# Editing a nanobody against a KTSC domain

An isoleucine lies in a helix of the target, a KTSC domain-containing protein from Pseudomonadota, with a leucine beside it and acidic residues nearby. The binder is a 121-residue nanobody with three variable loops, CDR1 to CDR3. All structures and binding outcomes here are predictions from modelled interfaces, and none is measured.

Target: MAYVQSSALEQVSYDEREHVLRAKFRESGRTYAYHHVPQELYDGLILADSLGAYFNAHIRDHFEYEEVAN

Starting design: QVQLVESGGGLVQAGGSLRLSCAASGFTEGFGPVHWYRQAPGKEREWVAAINWSRPLTHYADSVKGRFTISRDNAKNTVYLQMNSLKPEDTAVYYCNVRVFSPGGKIEHYWGQGTQVTVSS

A model of the two together, with the target as the first chain:
């Protein structure tokens, strides 16, 4: 079980074809790839007041993920 | 160079309307969603509304939902905030914010200088 605090996101990108969300967290400097993330959730993330809060509520514990190279 | 210029602020009586503009220039690549924030004296900056540029998606704070409408004019690179049924509580400096997601995925924020809205009773 990976626990991710509601830290500020430093970088975020989304692959529309593969439905993969990549997120780099400011505090850890680590990057994670989240799989099978629907476009609608990415759209909501970039529209949110707080990207970190939205991520924690809708993405963090809802999709398979792995750490990837920066 | 990136510039954001807010306009349309002013003094209006409660129940009135104003339309704010956020004109964007200097973006050589696409830019991300546009957000409106406001800040009253002595208070923290408060998020108001957002619009996605590539997809026509909008989102509003509960305090303004039903009264404010965010929109865009792609030909003018301008985002608007139509504010109806204004209340004294809406008095604030309104700022637009653009979030740019560079090719490497880095998130950059650009802010305008703000426009004052004053709602009198």

Residues are numbered sequentially along each chain, without an antibody numbering scheme. Each mutant is made from the running best, initially the starting design, which has no reliably modelled binding position.

## R99->L

Following R99->L in CDR3, the binder is predicted to bind more weakly. The edit replaces a positive charge with a hydrophobic side chain, but neither version settles reliably on the target, so contacts cannot explain the loss. The starting design stays.

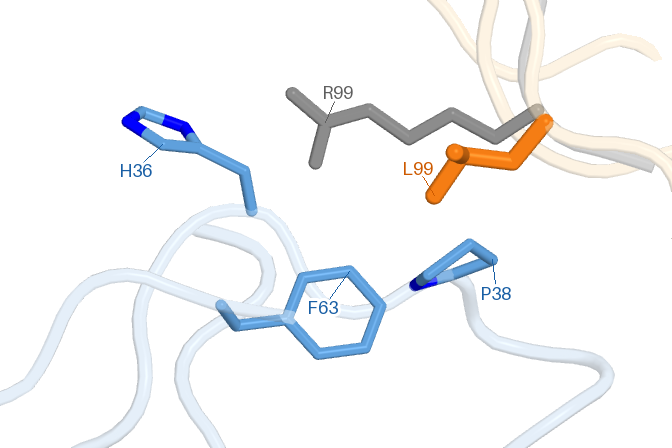
R99->L near target H36, P38 and F63, with the old binder overlaid on the new pose; the old side chain is gray, the new one orange and the target's residues blue. Each close-up shows one of several predicted models, with close polar atoms joined by dashes; the text goes by what most predictions agree on, which may be fewer bonds.

## P33->S

For P33->S in CDR1, the prediction is a large improvement over the running best. A well-defined complex appears, in which S33 rests against target I46 and hydrogen-bonds to its backbone. Proline has no hydrogen bond donor, so serine plausibly supplies an anchor while remaining small enough to fit. This mutant becomes the running best.

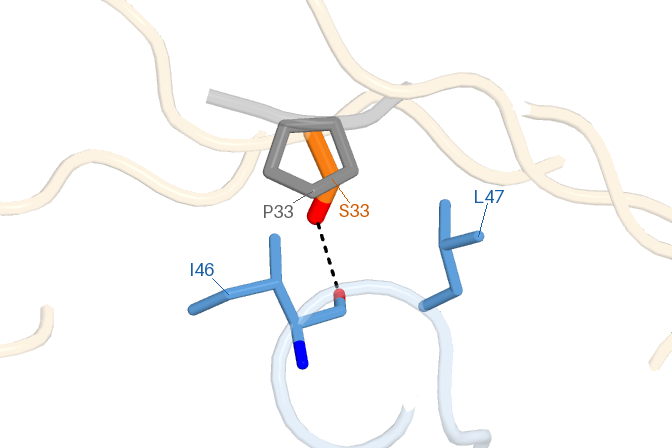
P33->S beside target I46 and L47.

## I51->K, R55->E, L57->I and F101->T

In comparison to the running best, the binder carrying I51->K, R55->E, L57->I and F101->T shows a large loss of predicted affinity. In CDR2, I51 grazes target L47, R55 forms salt bridges with target E16 and D43, and L57 lies against D43. In CDR3, F101 contacts target V12, I46 and L51.

The mutant has no dependable binding position. Placing glutamate near two acids and shrinking a hydrophobic contact are both plausible causes, but the edits cannot be separated, and none is kept.

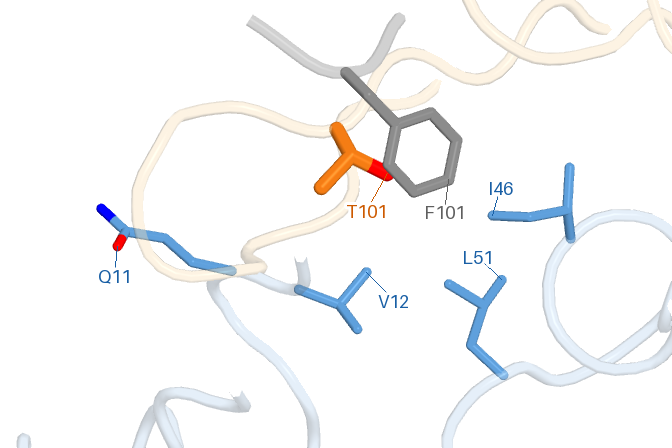
F101->T overlaid on the earlier pose, with target Q11, V12, I46 and L51.

## I107->K

Once I107->K is made in CDR3, the predicted interaction is severely undermined. I107 pairs backbone to backbone with target E10 and sits against E10, Q11, V12 and L51. With lysine, the complex is no longer well defined. Despite the nearby acid, a charge probably suits this partly hydrophobic spot poorly, and I107 stays.

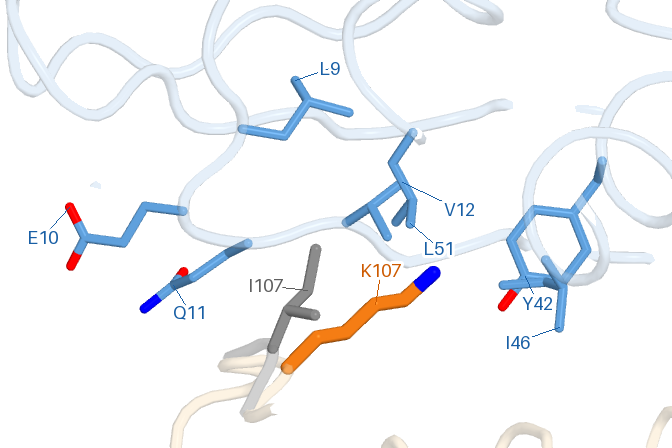
I107->K overlaid on the earlier pose, with target L9 to V12, Y42, I46 and L51.

## F101->P

The F101->P mutant, modelled with the target, appears to be a much weaker binder. It has no settled position, and the edit is dropped. Proline likely cannot span target V12, I46 and L51 as the phenyl ring does, and it may also distort CDR3.

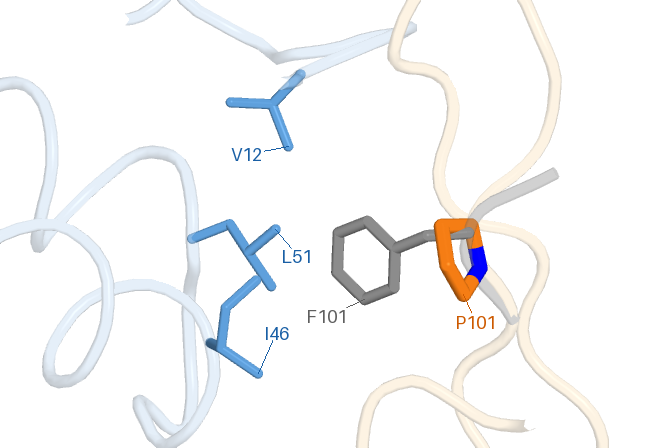
F101->P overlaid on the earlier pose, with target V12, I46 and L51.

## K106->R

Following K106->R in CDR3, the binder is predicted to bind about as strongly as before. Both side chains only brush target E10 and Q11, and the charge is conserved, which is consistent with the neutral result. The running best keeps K106.

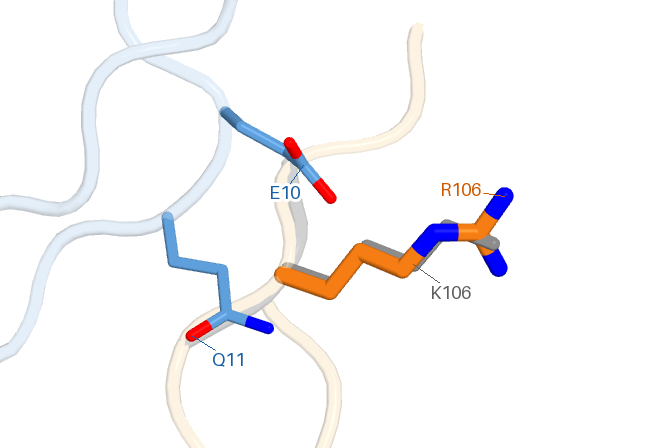
K106->R beside target E10 and Q11.

## N52->S, L57->Y, R99->E and G105->Q

For N52->S, L57->Y, R99->E and G105->Q together, the prediction is much weaker binding. In the running best, N52 of CDR2 lightly touches target I46 and L47, and L57 meets target D43. R99 hydrogen-bonds to the backbone of target A48 and D49 and contacts L51, while G105 of CDR3 shares a backbone hydrogen bond with target V12.

The mutant cannot be placed reliably and is discarded. Glutamate at 99 cannot donate arginine's hydrogen bonds and may repel target D49, although its share of the loss is unknown.

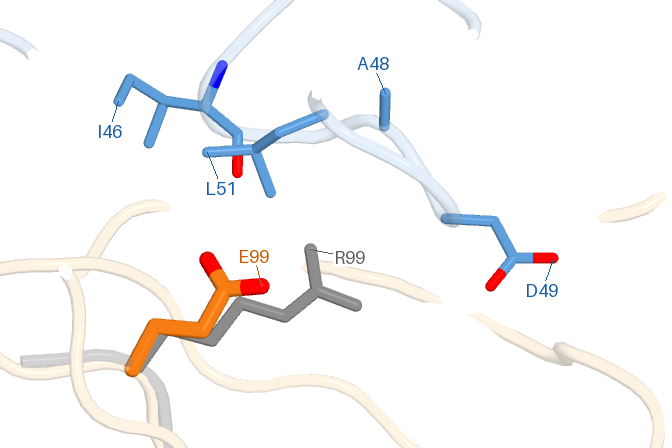
R99->E overlaid on the earlier pose, with target I46, A48, D49 and L51.

## T58->G

In comparison to the running best, the binder carrying T58->G shows a steep drop in predicted affinity and no reliable binding position. T58, in CDR2, makes only a glancing contact with target L47, too little to explain the result. Glycine may loosen the segment that presents its neighbours to the target. T58 is retained.

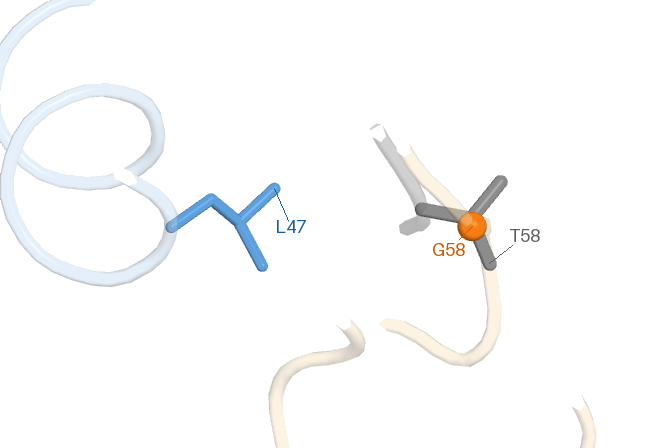
T58->G overlaid on the earlier pose, with target L47.

## I107->Y

Once I107->Y is made, the predicted interaction is greatly weakened. The isoleucine's contacts with target E10 to V12 and L51 give way to an uncertain complex. Since lysine also fares poorly here, the position seems to prefer a compact nonpolar side chain over a longer one with a polar tip. I107 again stays.

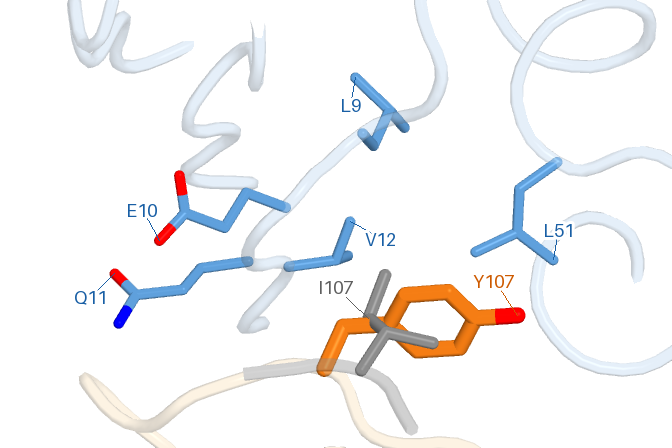
I107->Y with target L9 to V12 and L51.

## I51->V, L57->R, G105->R and I107->L

The mutant with I51->V, L57->R, G105->R and I107->L appears in the model to be a far weaker binder, with no settled position. The edits alter the light contact with target L47, the contact with D43, the residue bonded to V12 and the residue paired with E10, respectively. Two added arginines do not rescue binding to this acidic surface, but no single edit can be blamed. All are dropped.

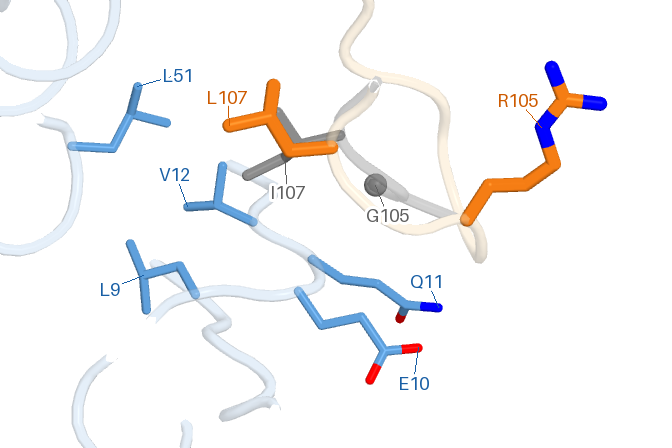
I107->L and G105->R overlaid on the earlier pose, with target L9 to V12 and L51.

## G32->E, H35->F, F101->L and I107->L

Following G32->E, H35->F, F101->L and I107->L, the binder is predicted to bind much more weakly. In CDR1 of the running best, G32 skims target I46 and H35 lies against target L47, while F101 and I107 share target V12 and L51. None of these contacts is reliably reproduced. Hydrophobicity at 101 and 107 is conserved, so shape may matter there, but the CDR1 edits could equally be responsible. The set is not kept.

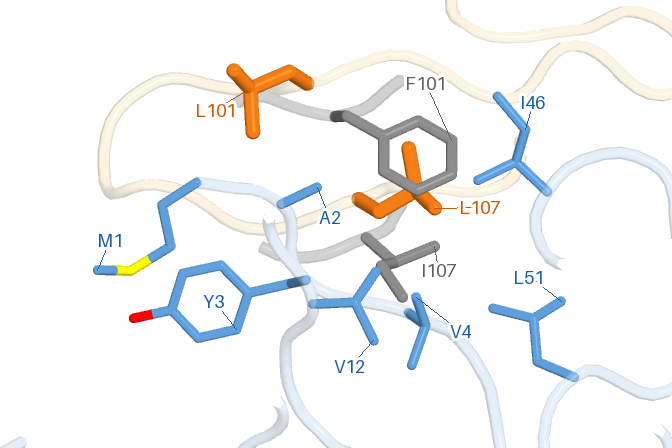
I107->L and F101->L with target M1 to V4, V12, I46 and L51.

## S33->L

For S33->L, the prediction is a large loss of binding, and the complex becomes poorly defined. Leucine lacks serine's hydroxyl and is bulkier, so it probably forfeits the hydrogen bond to target I46 and crowds the helix. Neither proline nor leucine matches serine here, and S33 stays.

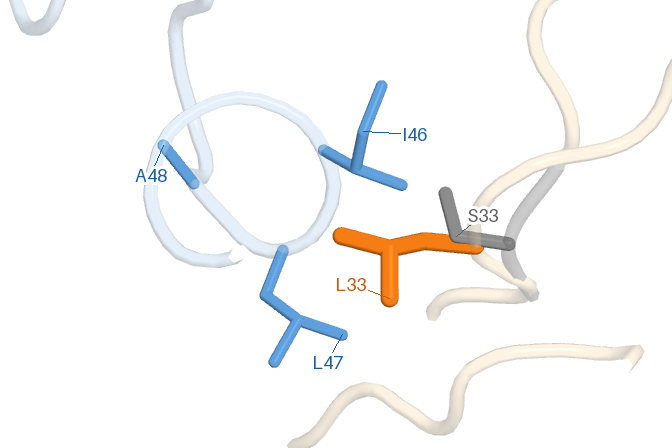
S33->L overlaid on the earlier pose, with target I46, L47 and A48.

## G105->L

In comparison to the running best, the binder carrying G105->L shows a gain in predicted affinity. The glycine's backbone hydrogen bond to target V12 is lost, and leucine only grazes target E10 and Q11.

Elsewhere, binder G104 gains a backbone hydrogen bond to target Q11, P103 meets target S13, and H35 bonds to the backbone of target I46, while I107 loses contact with target L51. The benefit therefore seems to come from a repositioned loop more than from leucine's own contacts. This mutant becomes the running best.

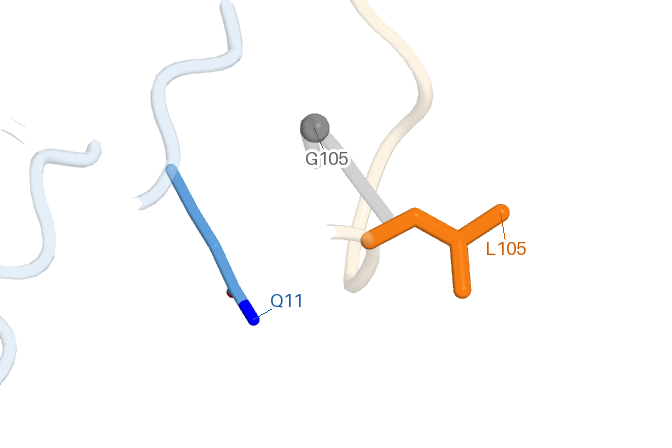
G105->L near target Q11, with the old binder overlaid on the new pose.

## L57->F, H59->N, F101->K and I107->R

Once L57->F, H59->N, F101->K and I107->R are made, the predicted interaction is badly undermined and has no dependable geometry. Beforehand, L57 contacts target D43, H59 of CDR2 contacts target L47, F101 covers target V12, I46 and L51, and I107 lies along target L9 to V12. Putting charges at both hydrophobic CDR3 positions is a likely cause, though it is not isolated. The running best stands.

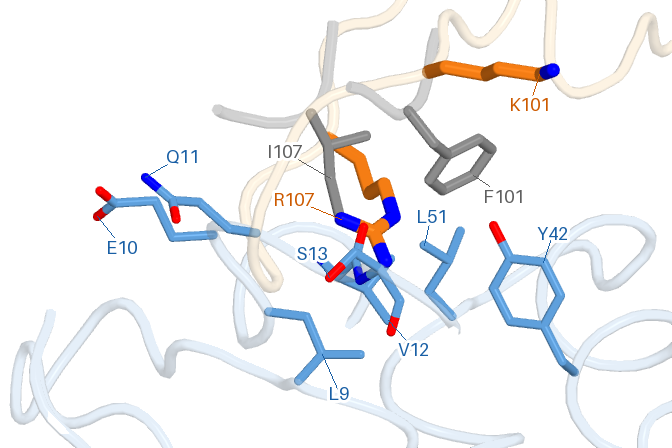
I107->R and F101->K overlaid on the earlier pose, with target L9 to S13, Y42 and L51.

## L57->N, G104->Y, L105->Y and E108->R

The mutant with L57->N, G104->Y, L105->Y and E108->R appears in the model to be a stronger binder. N57 keeps the contact with target D43, and its amide may suit that acid better than leucine does. Both tyrosines merely brush target Q11, and position 108 of CDR3 makes no lasting contact before or after.

The backbone hydrogen bond from 104 to target Q11 is replaced by bonds from binder S102 and P103, while R99 loses contact with target L51 and F101 with target V12. A further loop shift or a more positive charge could explain the gain, but no edit can be credited alone. All four are carried forward.

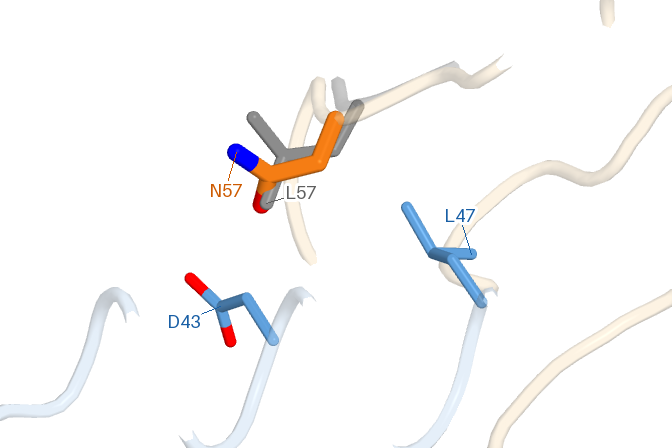
L57->N beside target D43 and L47.

## R55->Y

Following R55->Y, the binder is predicted to bind far more weakly and lacks a reliable position. R55 lies against target Q39 and D43 and forms a salt bridge with D43, which tyrosine cannot replace. Together with the mutant containing R55->E, this suggests that the positive charge matters. R55 is retained.

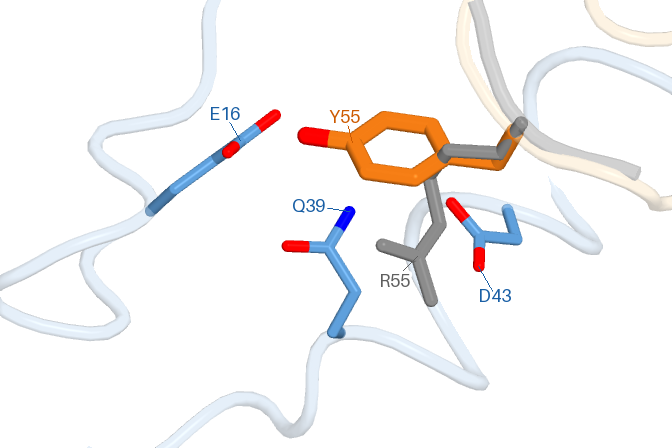
R55->Y overlaid on the earlier pose, with target E16, Q39 and D43.

## The final design

The best design overall carries P33->S, L57->N, G104->Y, G105->Y (by way of leucine) and E108->R. It forms a well-defined modelled complex and is predicted to bind far more strongly than the start.

Final design: QVQLVESGGGLVQAGGSLRLSCAASGFTEGFGSVHWYRQAPGKEREWVAAINWSRPNTHYADSVKGRFTISRDNAKNTVYLQMNSLKPEDTAVYYCNVRVFSPYYKIRHYWGQGTQVTVSS

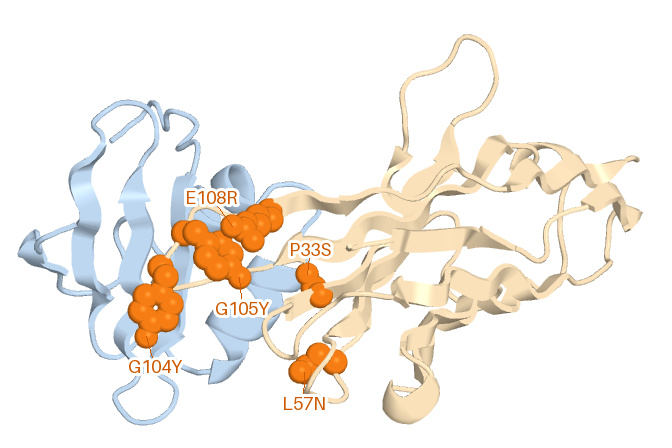
The final complex, with the target pale blue, the binder pale orange and the side chains that differ from the start as orange spheres.

## What the target wants from a binder

At the target's helix, the predictions favor a small hydrogen bond donor at binder position 33, joining H35 in bonding to the backbone of I46, and a positive side chain at 55 for D43. Binder H35, A50 and H59 surround target L47. In the adjoining target loop, the backbone of A48 and D49 accepts hydrogen bonds from binder R99, and D49 also meets framework Y37 and W47, which were never varied.

In CDR3, the predictions favor phenylalanine at 101 against target I46 and L51, isoleucine at 107 along target L9 to Q11, and backbone hydrogen bonds to E10 and Q11. Positions 104 to 106 leave more room for variation. The predictions disfavor proline or leucine at 33, loss of the charge at 55, glycine at 58, proline at 101, and lysine or tyrosine at 107.